Designing a minibinder against a BLUF domain-containing protein

The target was a BLUF domain-containing protein from Alphaproteobacteria.

Target sequence: MTVHHLVYVSQAAPGMSDATIAEIVEASRAYNAAHGITGVLLFVPGRDGHVGSFMQLLEGESGEVKSLTEMILADPRHHTKVVLTQGQRERRCFPDWSMALKTAAPEEIADHPILANLANKEFMDKVACGPEANTVLPLLMDFWDAEPLD

Starting binder sequence: QEYIFEGNYSKKQQLEVILEFNLNIFDLMKKGLKKYLKKNGGKASKEVVEMYEEAIKFREEQIKEVEKLLQ

In silico complex, binder last:
Amino acid sequence: MTVHHLVYVSQAAPGMSDATIAEIVEASRAYNAAHGITGVLLFVPGRDGHVGSFMQLLEGESGEVKSLTEMILADPRHHTKVVLTQGQRERRCFPDWSMALKTAAPEEIADHPILANLANKEFMDKVACGPEANTVLPLLMDFWDAEPLD
Amino acid sequence: QEYIFEGNYSKKQQLEVILEFNLNIFDLMKKGLKKYLKKNGGKASKEVVEMYEEAIKFREEQIKEVEKLLQ
Repeated sequence: MTVHHLVYVSQAAPGMSDATIAEIVEASRAYNAAHGITGVLLFVPGRDGHVGSFMQLLEGESGEVKSLTEMILADPRHHTKVVLTQGQRERRCFPDWSMALKTAAPEEIADHPILANLANKEFMDKVACGPEANTVLPLLMDFWDAEPLD
Repeated sequence: QEYIFEGNYSKKQQLEVILEFNLNIFDLMKKGLKKYLKKNGGKASKEVVEMYEEAIKFREEQIKEVEKLLQ
């Protein structure tokens, strides 16, 4: 039994507003919940007035992740999309986020170094997603959404 | 590294996005580690410190790789 994982980075479209980002997150949460996809969505504001970047980790059944990735790559609200890594794992890295994605501000990323390692496959396999991943979730507890998952 | 690029943009443009992302995250991790150690001192978690150090190392490696590809 394997889980497909994929991490990509992209550049937000010019004129991206907080309202549009919120709409993307809401739609992504609904879609992912309906399709058994878990993961993390990061938005990192650009330096000195530059447009921001997205990075997203997706995990789930291979066909579902691939279908979502095609939709994401076709989405005009971001561009310059690059898949950084993908592959198969025996278990999910973020199983407790099965119903939602989380957007992290730069301060949240700086306070939660696991988020900076999402594309570091060997490290993630060791500490979050592999057989020795028994201590990682407590380090992520302050990052959970305030609203409980049903 | 096996980046998959989209065809509507030049390879250079896409590599520049990756480089800027890595530089930004690298700076955040160095600041985050410094802040964490100052706040926690001798009570710092080995696992948390290792996570920062691995992020910093990984981002350094990615920056060097992307800079080489941009040459």

All structures were computer models, and every effect on binding was predicted from them rather than measured.

The first candidate had glutamate in place of Ala55, in the binder's second helix, and the predicted change in binding was a decrease. Alanine had only grazed the target's Pro113, Ala116 and Asn117. Glutamate pressed against the last two and hydrogen-bonded to Asn117, but binder Met51 lost its backbone hydrogen bond to that same residue. The longer, charged side chain may have disturbed a close fit.

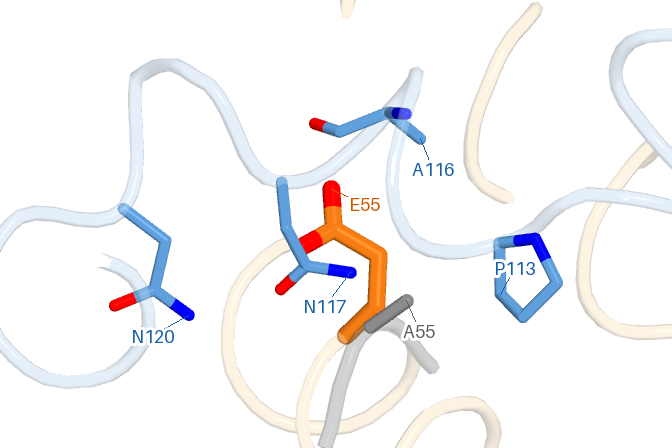
Glutamate replaces Ala55 near target Pro113, Ala116, Asn117 and Asn120, with the old side chain gray, the new one orange and target residues blue. Each close-up shows one of several predicted models, with close polar atoms joined by dashes; the text counts only contacts that most of the models share.

A binder with aspartate in place of Glu54 and methionine in place of Ala55 was predicted to underperform the parent sequence, the best design so far. Glu54 had hydrogen-bonded to the target's Asn120 and rested against Phe123, whereas the shorter aspartate merely brushed Lys126. Methionine reached target Pro113, Asn117 and Phe123, while binder Glu50 lost its salt bridge to Lys126. Either mutation could have been responsible.

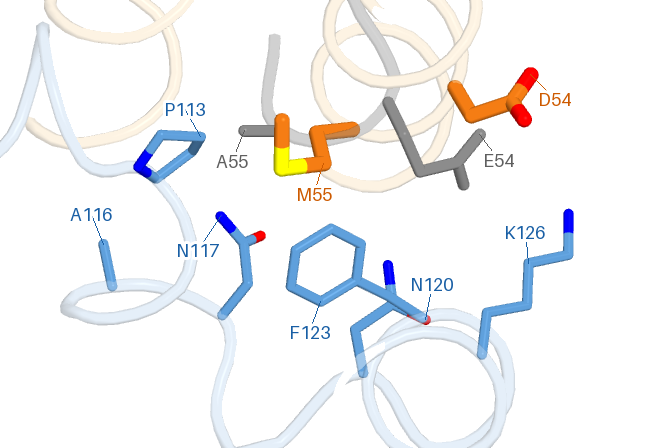
Aspartate replaces Glu54 and methionine replaces Ala55 near target Asn117, Asn120, Phe123 and Lys126.

Tyrosine in place of Phe5, in the binder's opening loop, was expected to leave binding much as it was. Both rings lay against Val82 on a target strand, and the added hydroxyl found no partner on the target. The parent sequence was kept.

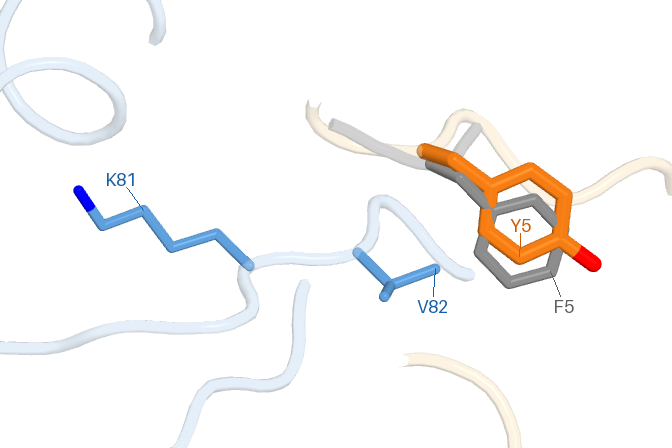
Tyrosine replaces Phe5 beside target Lys81 and Val82.

For leucine in place of Val48, in the second helix, the calculation gave essentially no change in binding. The longer side chain turned a glancing contact with the target's Pro113 into a fuller one, but this brought no evident benefit, and valine stayed.

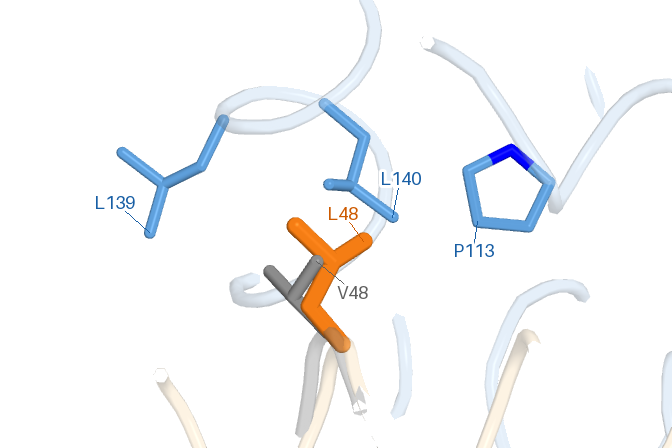
Leucine replaces Val48 near target Pro113, Leu139 and Leu140.

The candidate with glutamate in place of Val17, in the first helix, was predicted to outbind the parent sequence. Both residues touched the target's Gln11 and Thr80, while binder Phe21 gained a contact with Ser53 and Ile18 lost one with Leu84. These changes did not clearly explain the result, although a carboxylate plausibly suited such polar neighbors. This candidate became the parent sequence.

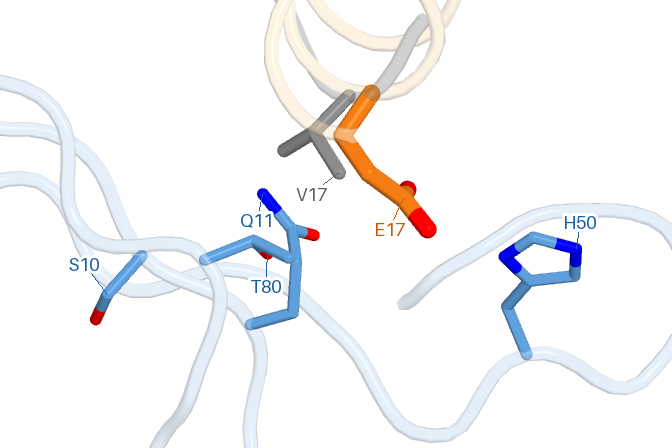
Glutamate replaces Val17 near target Ser10, Gln11, His50 and Thr80.

Alanine in place of Met51, in the second helix, was expected to improve binding. It kept the contacts with the target's Pro113 and Phe123 and the backbone hydrogen bond to Asn117, and exchanged Ile114 for Leu140. Binder Ala55 also gained a backbone hydrogen bond to Asn117, and Ile25 reached target Val44. Removing bulk probably let the helix settle more snugly against the target. The mutation was carried forward.

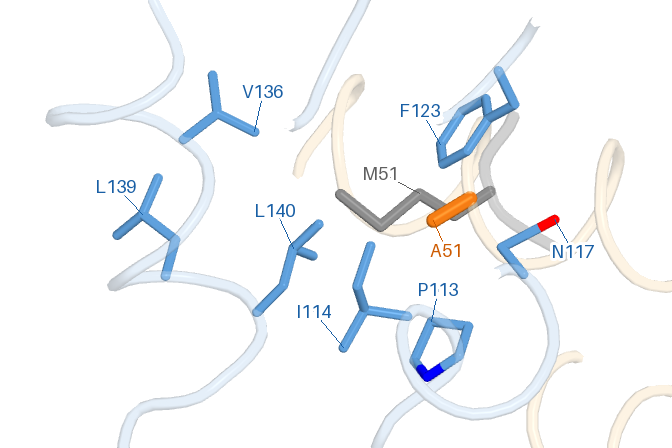
Alanine replaces Met51 among target Pro113, Ile114, Asn117, Phe123 and Leu140.

With valine in place of Glu17 and phenylalanine in place of Ala51, the predicted change in binding was a large decrease. Valine touched the target's Gln11 and Thr80 but could not supply the hydrogen bond to His50 that Glu17 made in the current parent. Phenylalanine reached target Val127 instead of Leu140, and binder Ala55 lost its bond to Asn117. The candidate reversed an earlier gain and restored bulk at position 51, so both mutations may have contributed.

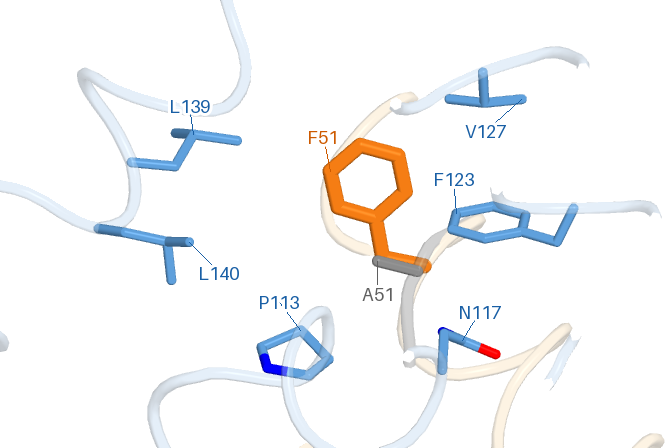
Phenylalanine replaces Ala51 near target Pro113, Asn117, Phe123, Val127 and Leu140.

A binder with glycine in place of Tyr52 and threonine in place of Phe58, both in the second helix, was predicted to fall far short of the parent sequence. Tyr52 had hydrogen-bonded to the backbone of target Ala110 and lain against Ala110 and Pro113, whereas glycine made no lasting contact. Threonine touched target Asn117 and Asn120, where phenylalanine had covered Ala119 and Asn120. The binder shifted on the target, and its Met29 lost Ile109 and Ala110. Losing the tyrosine was a plausible cause, especially as glycine also destabilizes helices, but the mutations were not tested separately.

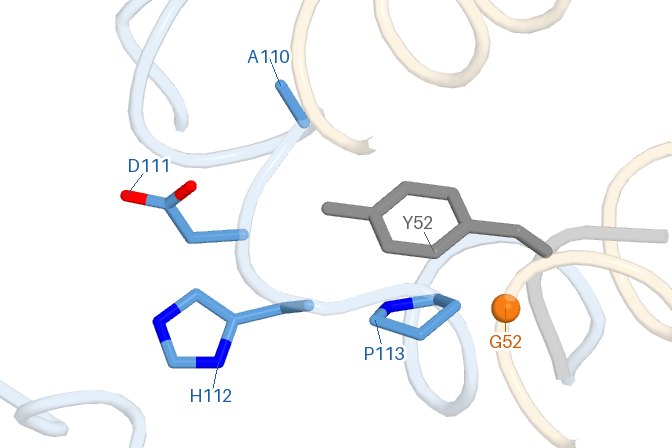
Glycine replaces Tyr52 beside target Ala110, Asp111, His112 and Pro113.

Tyrosine in place of Phe58 was expected to make little difference to binding. The ring still covered the target's Ala119 and Asn120, and a hydrogen bond formed to the backbone of Ala119. A new hydrogen bond need not help, since it often just replaces one to water. Phenylalanine was retained.

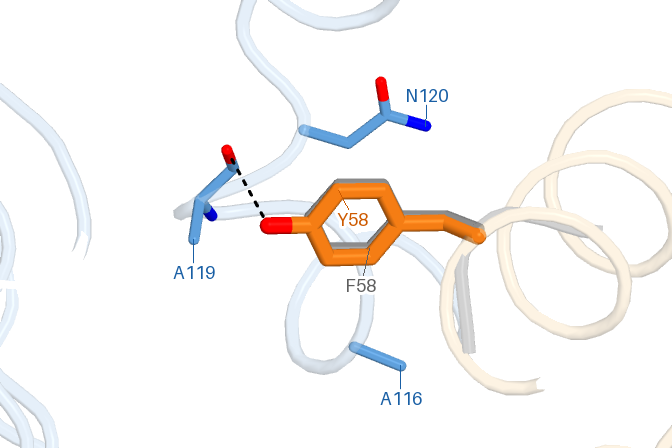
Tyrosine replaces Phe58 near target Ala116, Ala119 and Asn120.

For glutamine in place of Ala51, the computed effect on binding was a decrease. Glutamine kept the contacts with the target's Pro113, Asn117 and Phe123 but lost Leu140, and binder Ala55 again lost its backbone hydrogen bond to Asn117. That bond was absent with methionine, phenylalanine and glutamine at position 51, which suggested that size mattered here more than polarity. Alanine stayed.

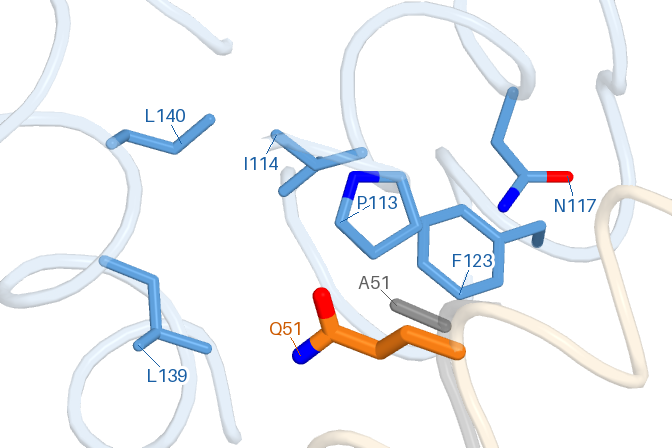
Glutamine replaces Ala51 near target Pro113, Asn117, Phe123 and Leu140.

The candidate with isoleucine in place of Leu28, in the first helix, was predicted to match the parent sequence. Both isomers sat against the target's Pro106, Ile109 and Ala110, so this nonpolar patch seemed indifferent to where the side chain branched. Leucine was kept.

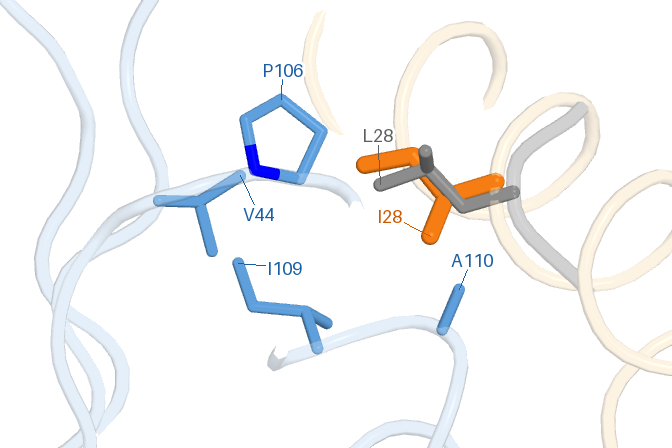
Isoleucine replaces Leu28 near target Pro106, Ile109 and Ala110.

Glutamine in place of Asn24, also in the first helix, was expected to leave binding about the same. The longer amide stayed against the target's Arg47 but gave up a hydrogen bond to the backbone of Pro45. That bond apparently counted for little, and the parent sequence stood.

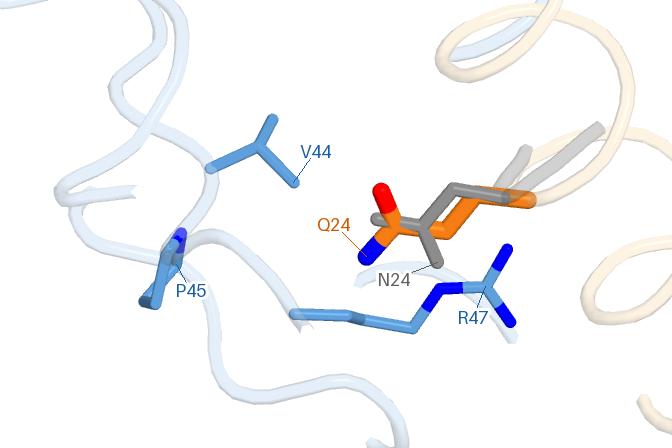
Glutamine replaces Asn24 near target Val44, Pro45 and Arg47.

With methionine in place of the neighboring Leu23, no appreciable change in binding was predicted. Each side chain only skimmed the target's Arg47, so the position seemed too peripheral for this exchange to matter. The mutation was not adopted.

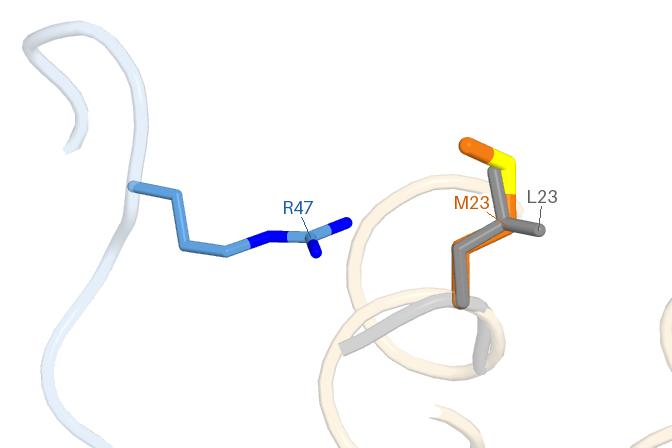
Methionine replaces Leu23 near target Arg47.

A binder with leucine in place of Phe58 was predicted to perform about as well as the parent sequence. Leucine kept the contact with the target's Asn120 and lost Ala119. Far away, the binder's opening loop rearranged, with Glu2 taking over from Ile4 in backbone hydrogen bonding to target Val83. An aromatic ring seemed dispensable at position 58, though the parent remained unchanged.

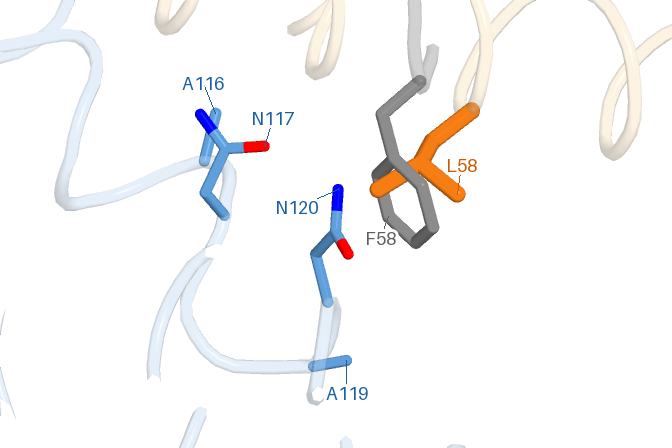
Leucine replaces Phe58 near target Ala116, Asn117, Ala119 and Asn120.

Phenylalanine in place of Ile25, in the first helix, together with lysine in place of Arg59, in the second, was expected to strengthen binding. Isoleucine had touched the target's Val44 and Ala116, and the ring extended this to Leu42, Ile109 and Leu115. Lysine rested against target Ala116 without arginine's hydrogen bond to its backbone, and binder Glu20 lost a salt bridge to Arg47. Better filling of a hydrophobic pocket was the likeliest explanation, but neither mutation was tested alone. Both entered the parent sequence.

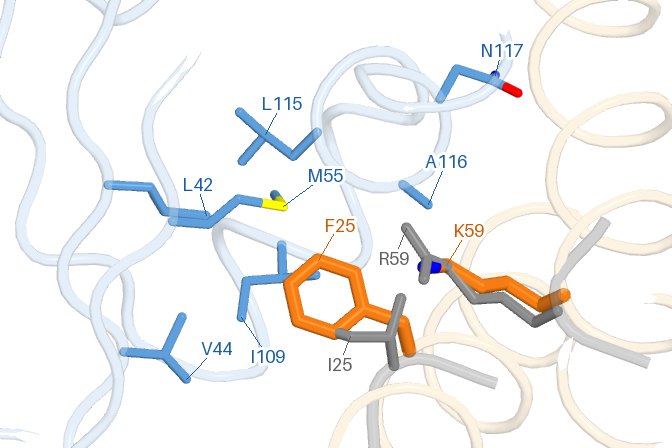
Phenylalanine replaces Ile25 and lysine replaces Arg59 near target Leu42, Val44, Ile109, Leu115 and Ala116.

For valine in place of Ile4, in the opening loop, the predicted change in binding was negligible. Valine preserved both the contact with the target's Val83 and the hydrogen bond between their backbones, which did not require isoleucine's extra carbon. The salt bridge from binder Glu20 to target Arg47 returned without evident benefit. Isoleucine was kept.

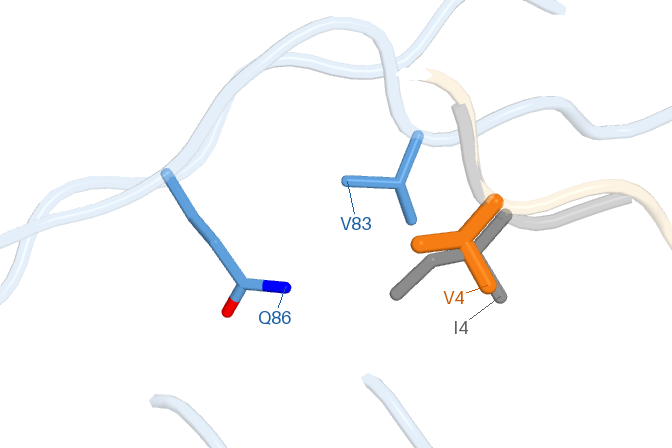
Valine replaces Ile4 beside target Val83 and Gln86.

The candidate with asparagine in place of Ala55 was predicted to bind far more weakly than the parent sequence. Alanine had nestled against the target's Ala116, with a backbone hydrogen bond to Asn117. Asparagine bonded to the backbone of Ala116 instead, the binder changed position, and its distant Glu6 lost hydrogen bonds to target Thr80 and Lys81. As with glutamate and methionine here, there was probably too little room for a larger side chain. Alanine was retained.

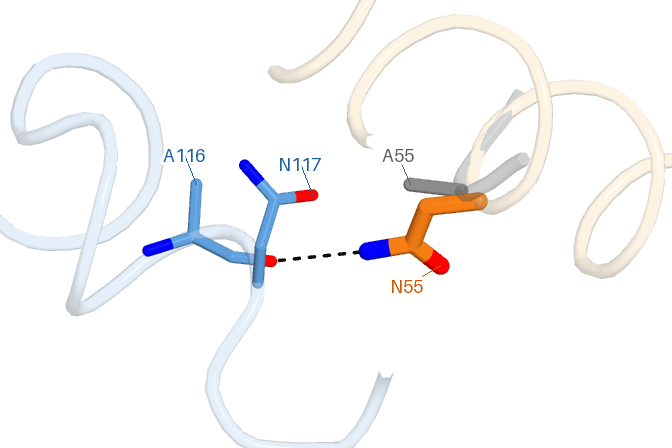
Asparagine replaces Ala55 near target Ala116 and Asn117, with the old binder laid onto the new pose.

Asparagine in place of Glu54 was expected to leave binding essentially unaltered. Both residues leaned on the target's Phe123, and in this parent Glu54 no longer hydrogen-bonded to Asn120. Its charge therefore seemed unnecessary, and the mutation was not carried forward.

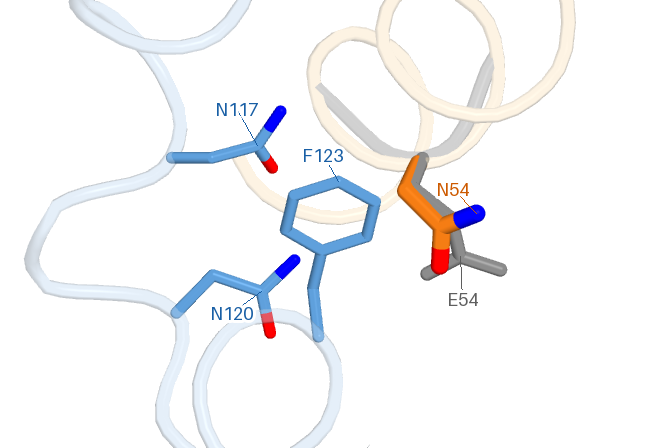
Asparagine replaces Glu54 near target Asn117, Asn120 and Phe123.

The best design overall had glutamate in place of Val17, phenylalanine in place of Ile25, alanine in place of Met51 and lysine in place of Arg59. It was predicted to bind far better than the starting design, and its interface was modelled with confidence.

Final binder sequence: QEYIFEGNYSKKQQLEEILEFNLNFFDLMKKGLKKYLKKNGGKASKEVVEAYEEAIKFKEEQIKEVEKLLQ

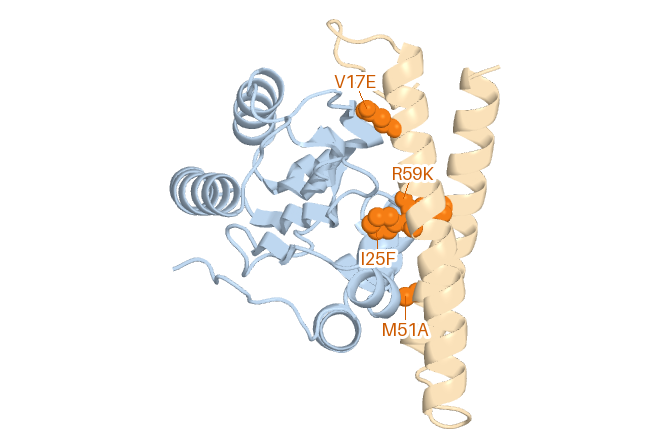
The final complex is shown with the target pale blue, the binder pale orange and the side chains that differ from the start as orange spheres.

On this target, the predictions favored a first helix with a large hydrophobic face. Binder Phe21 lay against the target's Val9 and Met55, Phe25 filled the pocket around Leu42, Val44, Ile109 and Leu115, and Leu28 and Met29 covered Ile109 and Ala110. The case for Phe25 rested on a paired mutation with Lys59. At binder position 17, beside the target's polar Gln11 and Thr80, glutamate was preferred to valine. The opening loop lay along target residues 80 to 84, making backbone hydrogen bonds and accepting conservative changes at positions 4 and 5.

In the second helix, the predictions favored alanine at binder positions 51 and 55, where the backbone hydrogen-bonded to the target's Asn117. They also supported keeping Tyr52 against target Ala110 and Pro113, although it was only removed alongside another mutation. Binder positions 23, 24, 28, 48, 54 and 58 tolerated similar residues without predicted gain. The changes to avoid were larger side chains at 51 or 55, even those offering a new hydrogen bond, and the combined loss of the rings at 52 and 58.